Edits to a nanobody modelled against a TrmB domain protein

The target was the transcription regulator TrmB N-terminal domain-containing protein from a Chthoniobacterales bacterium.

Target sequence: MSPVIPPSLIEAARSGDVRGANLAVYIELHEWLDAEEYRTVTAWWIADRLKMSARRVYQALDKLHGCGYLAEGKKLGKARTFRLTAPRSRAVQVLECNGLHIS

Starting nanobody (the binder), numbered sequentially along the chain: QVQLVESGGGLVQAGGSLRLSCAASGRTSSILIMGWFRQAPGKEREFVAAITWRGGSTYYADSVKGRFTISRDNAKNTVYLQMNSLKPEDTAVYYCAAGSGMPRFIDSPDEWAYWGQGTQVTVSS

Computed backbone of the complex, before any changes:
């Protein structure tokens, strides 16, 4: 299964609403997450593969969540959990990435 | 539960090739990564190769890079290890393993939830 990169995330990276490193983190997460189950994310694994700090990975997770590309679930112990979001309209994801909340 | 069954082991001369297979059955929807470990007599179980189920990203131990290729057939819930240019030091029991989450360390056996019974590979000089 090949990763599907939302066009709105590509545009957000080009516009500077998200950094290109956040796109790289999203692509890596596609190896491990789906839109159905919340699963633990190991930031150090991603940091090592992308040659970035764990702090930068946490920042990417927070930005992707804030932009609506990830949903965060309940922790399992101290580990954060995430899933991919269901496909959304480009307009909704652009608004959320710019800090506008859509319920 | 997930069950893993290896096949394809045997005796081969140095420089030869073998192809290992591992078929998964049971609740296979929980599998996110499959791979191979090996254990030579008197040694600890060591990582050989892995492949992620969704994206097909591959990982190899340095000792096998360029000689071994891992691949998958998602329709058959099967992973393969093509072993070329075999050396006597590749002699070991090869274990198929599967994980249901992102490992902290891909080469740590503790990170893998399911294991097969192993298949013997013997490389004669």
């Amino acid at each position: 299964m090949s990763p599907v990169i939302p066009p709105s995330l590509i545009e957000a990276a080009r516009s500077g609403d998200v950094r290109g490193a956040n796109l790289a983190v999203y692509i890596e997460l596609h190896e491990w997450l789906d839109a159905e189950e919340y699963r633990t994310v190991t930031a150090w694994w991603i940091a090592d593969r992308l040659k970035m700090s764990a702090r930068r990975v946490y920042q990417a997770l927070d930005k992707l969540h804030g932009c609506g590309y990830l949903a965060e679930g309940k922790k399992l112990g101290k580990a954060r959990t995430f899933r991919l979001t269901a496909p959304r309209s480009r307009a909704v994801q652009v608004l959320e990435c710019n800090g506008l909340h859509i319920s | 539960q997930v069950q893993l069954v290896e096949s394809g082991g045997g005796l081969v001369q140095a420089g030869g090739s073998l192809r290992l297979s591992c078929a998964a059955s049971g609740r296979t929807s929980s599998i996110l990564i499959m791979g191979w470990f090996r254990q030579a007599p008197g040694k600890e179980r060591e990582f050989v190769a892995a492949i992620t189920w969704r994206g097909g990203s591959t990982y190899y131990a340095d000792s096998v890079k360029g000689r071994f290729t891992i691949s998958r057939d998602n329709a058959k819930n099967t992973v393969y290890l093509q072993m070329n240019s075999l050396k006597p030091e590749d002699t070991a029991v090869y274990y198929c393993a599967a994980g249901s989450g992102m490992p902290r360390f891909i080469d740590s056996p503790d990170e893998w939830a399911y294991w097969g019974q192993g298949t013997q590979v013997t490389v004669s000089s």

All structures and outcomes here were computed, so statements about binding describe predicted interfaces that no experiment has checked.

Variant 1 changed G to M at position 99 and G to T at position 101, both in the binder's CDR3. Predicted affinity rose. Position 99 made no lasting target contact before or after, and position 101 traded a faint contact with target W32 for one with T40. The backbone of binder P103 gained a hydrogen bond to target T42. Replacing two flexible glycines may have steadied the loop, and both edits entered the working design.

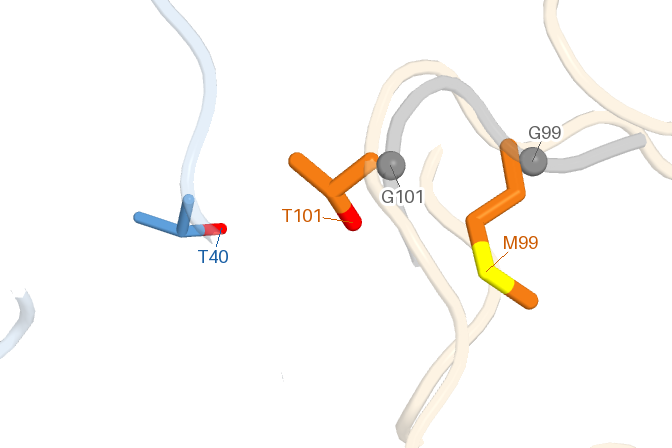
The G to T edit at position 101 and G to M edit at position 99 are shown with target T40, with old side chains gray, new ones orange and target residues blue. Each close-up shows one of several predicted models, with close polar atoms joined by dashes; the description keeps to bonds found in a majority of the models.

Variant 2 combined Y to S at position 59 in CDR2 with F to Y at position 105 in CDR3. The calculation strongly disfavored it. Binder Y59 had rested against target W45 and hydrogen-bonded to R49, while F105 had leaned on target W44. The variant could not be placed reliably on the target. Losing the ring at 59 was a plausible cause, although the added hydroxyl at 105 could also have contributed.

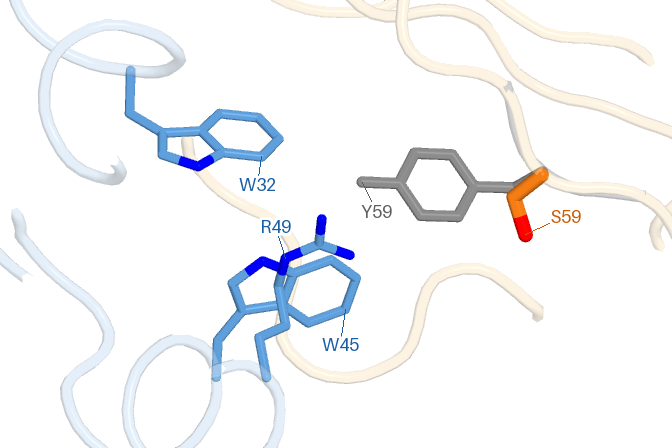
The Y to S edit at position 59 is overlaid on the earlier pose, with target W32, W45 and R49.

Variant 3 carried S to L at position 29 in CDR1 and R to Y at position 104 in CDR3. Predicted affinity was essentially unchanged. Position 29 lost a marginal contact with target R39, and position 104 kept its contact with target T42 but left W44. Neither lost contact appeared to matter much, and the edits were not kept.

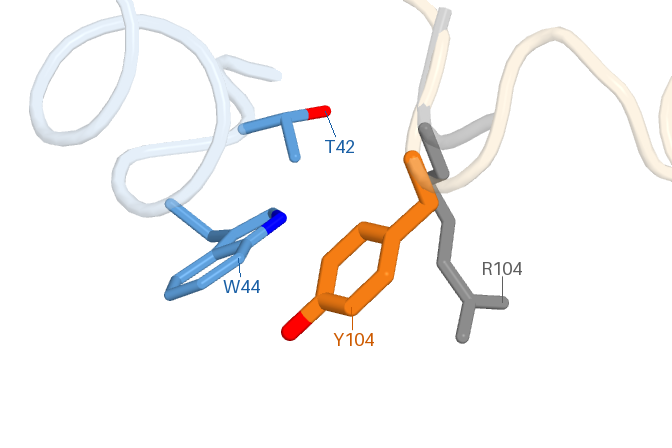
The R to Y edit at position 104 is shown with target T42 and W44.

In variant 4, the only edit was I to W at position 106 in CDR3, and predicted affinity fell sharply. The isoleucine had sat against W45 on a target helix. With tryptophan, the model found no dependable binding arrangement, suggesting that this hydrophobic site had no room for a large, rigid ring.

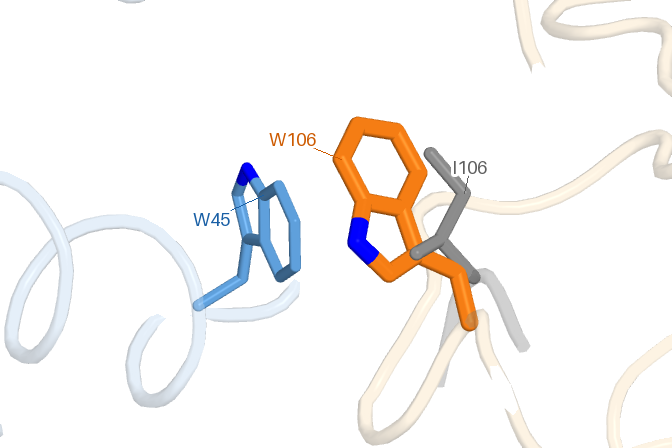
The I to W edit at position 106 is shown with target W45.

Variant 5 paired L to F at position 32 in CDR1 with S to N at position 57 in CDR2. It was heavily disfavored by the calculation. Binder L32 had lain against target W32 and R39, and S57 had hydrogen-bonded to target E31. The new complex was too uncertain to interpret. Both replacements were larger, so either might have crowded its site.

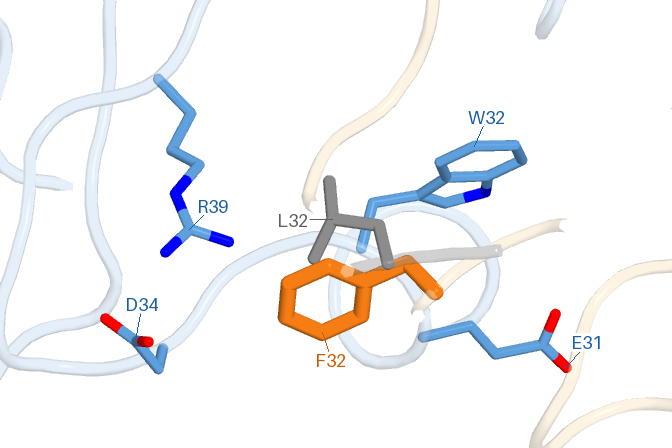
The L to F edit at position 32 is shown with target E31, W32, D34 and R39.

Variant 6 changed I to A at position 33 in CDR1, and the calculation favored it. The binder lost this residue's contact with target W32, along with the hydrogen bond from P103 to target T42. These losses did not explain the gain, though a smaller side chain may have relieved crowding near the tryptophan. A33 joined the working design.

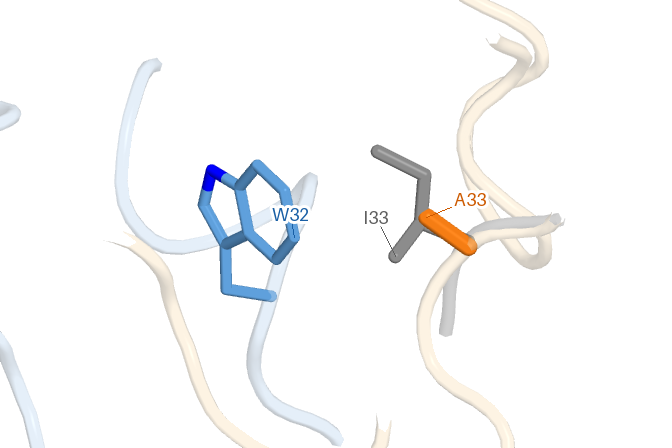
The I to A edit at position 33 is shown with target W32.

Variant 7 made two CDR2 edits, W to R at position 53 and Y to F at position 59. Predicted affinity rose. Binder W53 had had no regular partner, whereas R53 formed a salt bridge with target D34, despite lying near the positive charge of target R39. F59 kept the contact with target W45 and also lay against R49. Binder A33 now reached target W32, R54 met H30, and the G56 backbone bonded to E31 as an S57 hydrogen bond to that residue was lost. The new charge pair probably helped, but the edits were not tested apart. Both were carried forward.

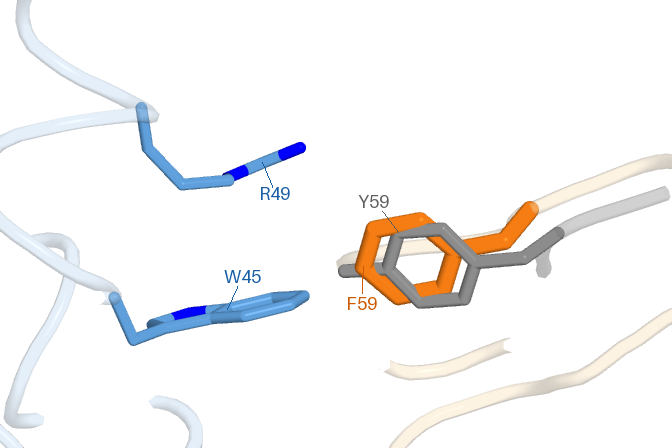
The Y to F edit at position 59 is shown with target W45 and R49.

Variant 8 introduced S to L at position 29, G to H at position 56, S to Y at position 57 and R to K at position 104. The calculation showed no clear preference. Binder H56 added a hydrogen bond and close contact with target E31, while Y57 bonded to target E28 and spread across E31 and R49. L29 retained a backbone bond to target R39, and K104 only grazed the surface. Binder A33 and M99 lost contact with target W32, as did F59 with R49. Gains and losses may have cancelled, and the working design stayed as it was.

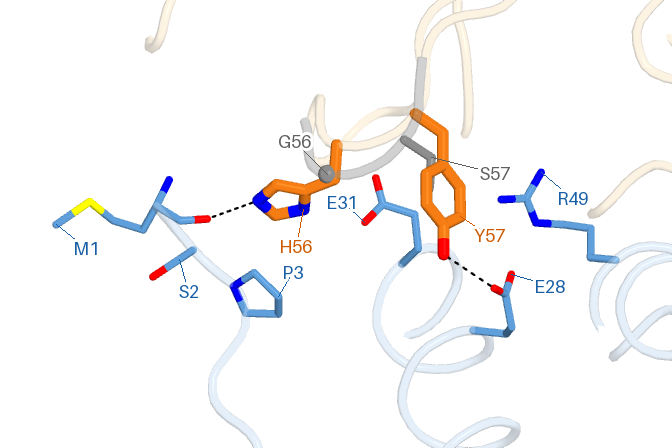
The S to Y edit at position 57 and G to H edit at position 56 are shown with target M1, S2, P3, E28, E31 and R49.

With S to E at position 57 and R to W at position 104, variant 9 was disfavored by the calculation. Binder E57 formed a salt bridge with target R49 but sat close to the acidic E28 and E31. W104 contacted target T42 as well as W44. The bonds from binder R53 to target D34 and from G56 to E31 disappeared. Charge repulsion may have displaced CDR2, although a cost from the tryptophan could not be excluded.

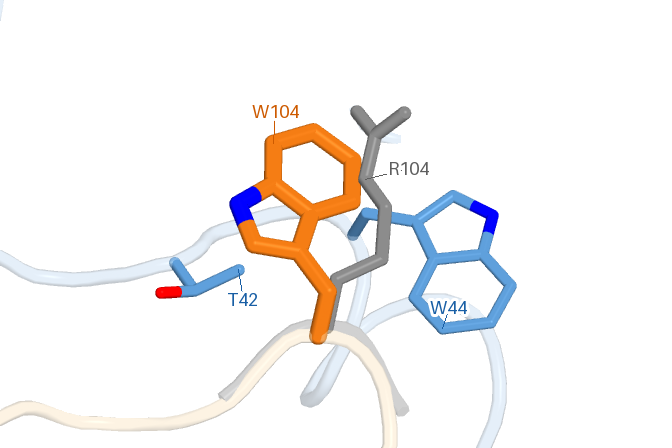
The R to W edit at position 104 is shown with target T42 and W44.

Variant 10 changed S to T at position 29, and predicted affinity held level. Both residues bonded to target R39 through the binder's backbone, an interaction that should depend little on the side chain. The edit was not adopted.

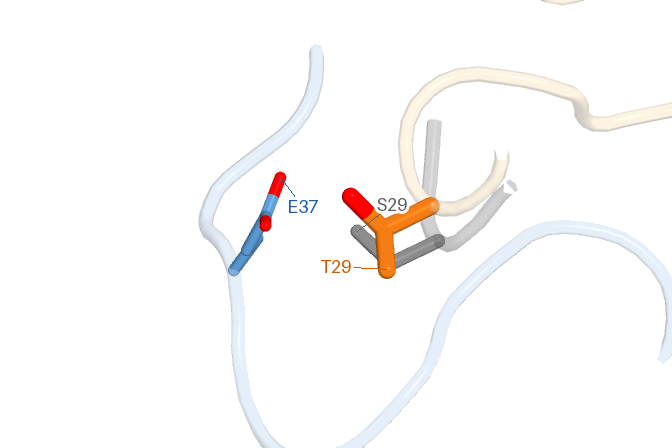
The S to T edit at position 29 is shown with target E37.

Variant 11 combined S to T at position 29, G to N at position 56, S to L at position 57 and W to Y at position 112 in CDR3. It was favored by the calculation. Binder N56 kept the backbone bond to target E31 and added another hydrogen bond and close contact there. L57 gave up its backbone bond to lie against target E31 and R49, whose carbon stems offer a nonpolar surface. Binder T52 also settled against E31, while F59 left target R49 and M99 left W32. Because T29 alone had been neutral and position 112 stayed off the target, the CDR2 pair was the likeliest source of the gain. All four edits passed into the working design.

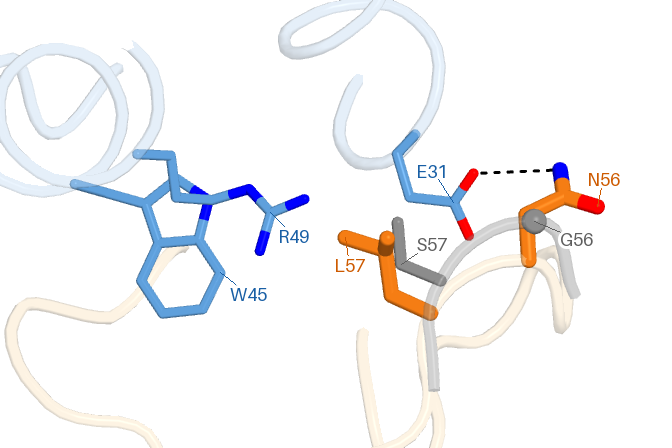
The S to L edit at position 57 and G to N edit at position 56 are shown with target E31, W45 and R49.

Variant 12 changed R to K at position 54, N to K at position 56, L to P at position 57 and P to V at position 103. Predicted affinity fell steeply. Binder R54 had bonded to the backbone of target H30 and L33, N56 and L57 had covered target E31, and P103 had touched target W32 and W45. No credible complex emerged. Moving prolines could have reshaped both loops, but no single edit could be blamed.

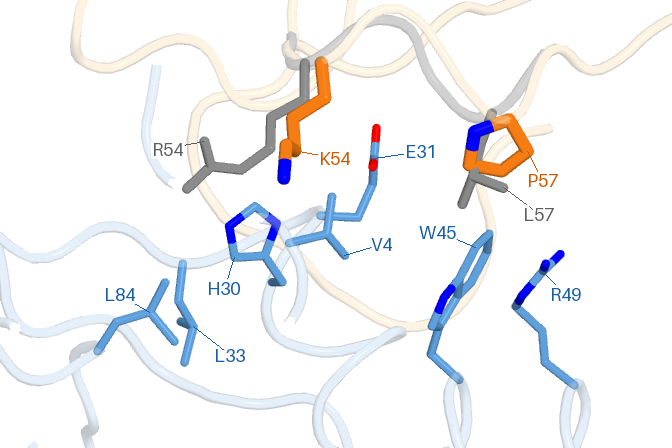
The R to K edit at position 54 and L to P edit at position 57 are overlaid on the earlier pose, with target V4, H30, E31, L33, W45, R49 and L84.

For variant 13, with L to I at position 32 and R to L at position 54, predicted affinity fell. Binder I32 still met target W32 and R39, although neighboring A33 lost its contact with the tryptophan. L54 lay against target P3, H30 and E31 but had no side-chain donor to replace the arginine's bonds to the target backbone. That loss may have mattered, as may the altered branching at 32.

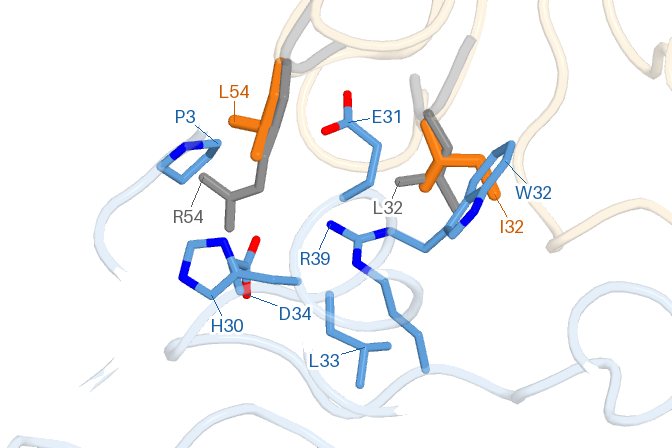
The R to L edit at position 54 and L to I edit at position 32 are shown with target P3, H30, E31, W32, L33, D34 and R39.

Variant 14 changed only L to H at position 32, and the calculation disfavored it by a wide margin. The histidine kept the contacts with target W32 and R39 and even added a hydrogen bond to R39, while binder L57 lost contact with target R49. These changes hardly accounted for so large a drop. Together with the phenylalanine and isoleucine variants, the result suggested a site suited to leucine's particular nonpolar shape.

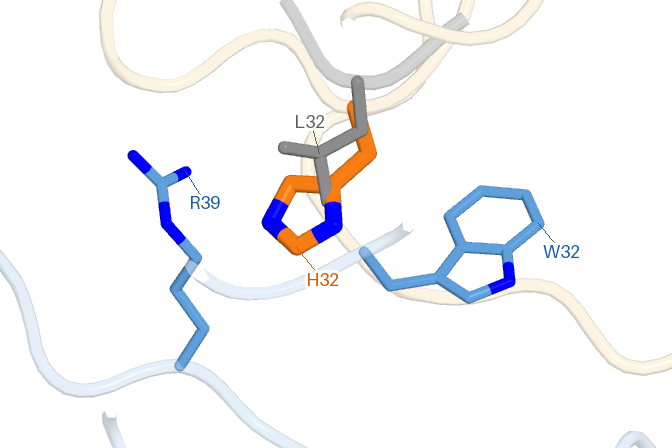
The L to H edit at position 32 is shown with target W32 and R39.

Variant 15 paired R to W at position 53 with M to P at position 102 in CDR3. Predicted affinity fell a long way. Binder R53 had supplied the salt bridge to target D34. M102 had nestled among target W32, V41, T42, W45 and I46, with a backbone bond to T42. The variant's position on the target was unresolved. Since earlier designs had tolerated W53, suspicion fell mainly on proline, which lacks both methionine's reach and a backbone NH.

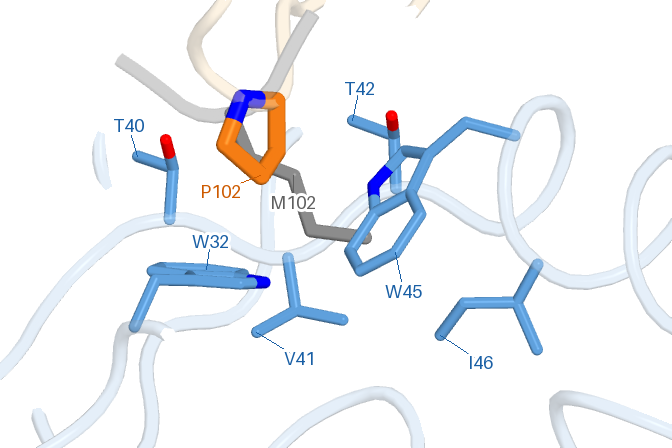
The M to P edit at position 102 is shown with target W32, T40, V41, T42, W45 and I46.

Variant 16 made two CDR2 edits, T to N at position 52 and R to K at position 54, and was strongly disfavored by the calculation. Binder N52 bonded to the backbone of target E31, losing the threonine's close fit and original hydrogen bond there. K54 preserved the arginine's contacts and added a bond to target H30. Binder L57 reached target W32, but L32 and A33 both left it, and N56 lost its backbone bond to E31. This pattern pointed to a disturbed fit around E31 and W32, without isolating either edit.

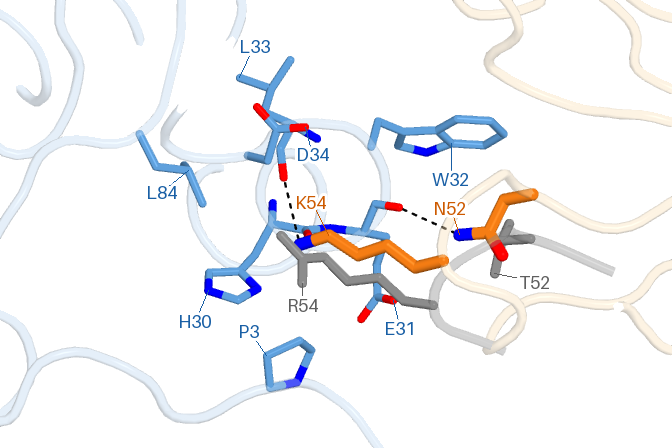
The R to K edit at position 54 and T to N edit at position 52 are shown with target P3, H30, E31, W32, L33, D34 and L84.

Variant 17 changed R to V at position 104 and I to L at position 106. The calculation disfavored it. Position 104 still only brushed target T42 and W45, position 106 still lay against W45, and binder M99 regained contact with target W32. The contacts offered no explanation for the decline.

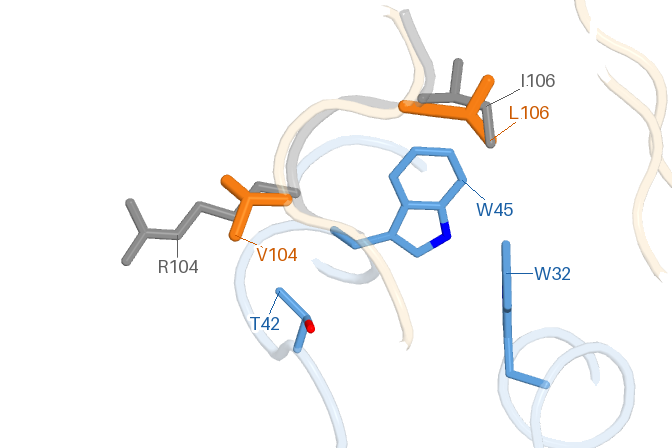
The R to V edit at position 104 and I to L edit at position 106 are shown with target W32, T42 and W45.

The best design overall was variant 11, which retained the edits of variants 1, 6 and 7. Its interface was modelled with confidence, and its predicted affinity was far above that of the starting nanobody.

Final sequence: QVQLVESGGGLVQAGGSLRLSCAASGRTTSILAMGWFRQAPGKEREFVAAITRRGNLTFYADSVKGRFTISRDNAKNTVYLQMNSLKPEDTAVYYCAAMSTMPRFIDSPDEYAYWGQGTQVTVSS

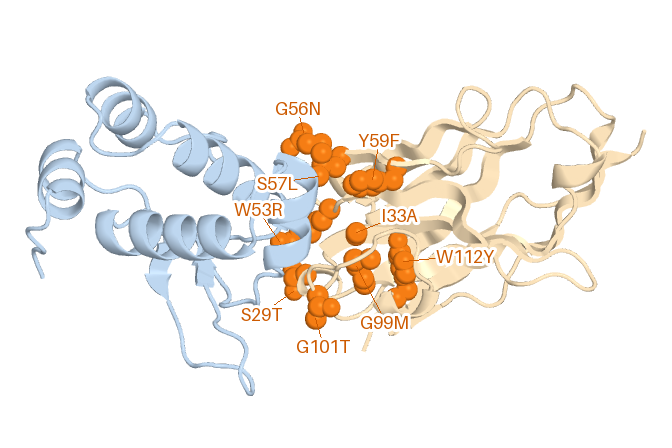
The whole final complex is shown with the target pale blue, the binder pale orange and side chains that differ from the start as orange spheres.

The predictions favored a close nonpolar fit around target W32 and W45. Binder M102 reached between them, supported by P103, with L32 and a small A33 at W32, and an aromatic residue at 59 and I106 at W45. Around target H30 to D34, they favored hydrogen-bonding side chains at binder positions 52, 54 and 56 (T, R and N), a positive residue at 53 facing D34, and leucine at 57 across E31 and R49, although these were only tested in combination. Positions 29 and 104 accepted some substitutions without benefit. The clearest edits to avoid were histidine at 32 and tryptophan at 106, each very costly alone. Grouped edits also argued against an acid at 57, proline at 57 or 102, serine at 59 and replacing T52 or R54. Extra contacts did not ensure higher predicted affinity, particularly when existing ones at target E31 and W32 were disturbed.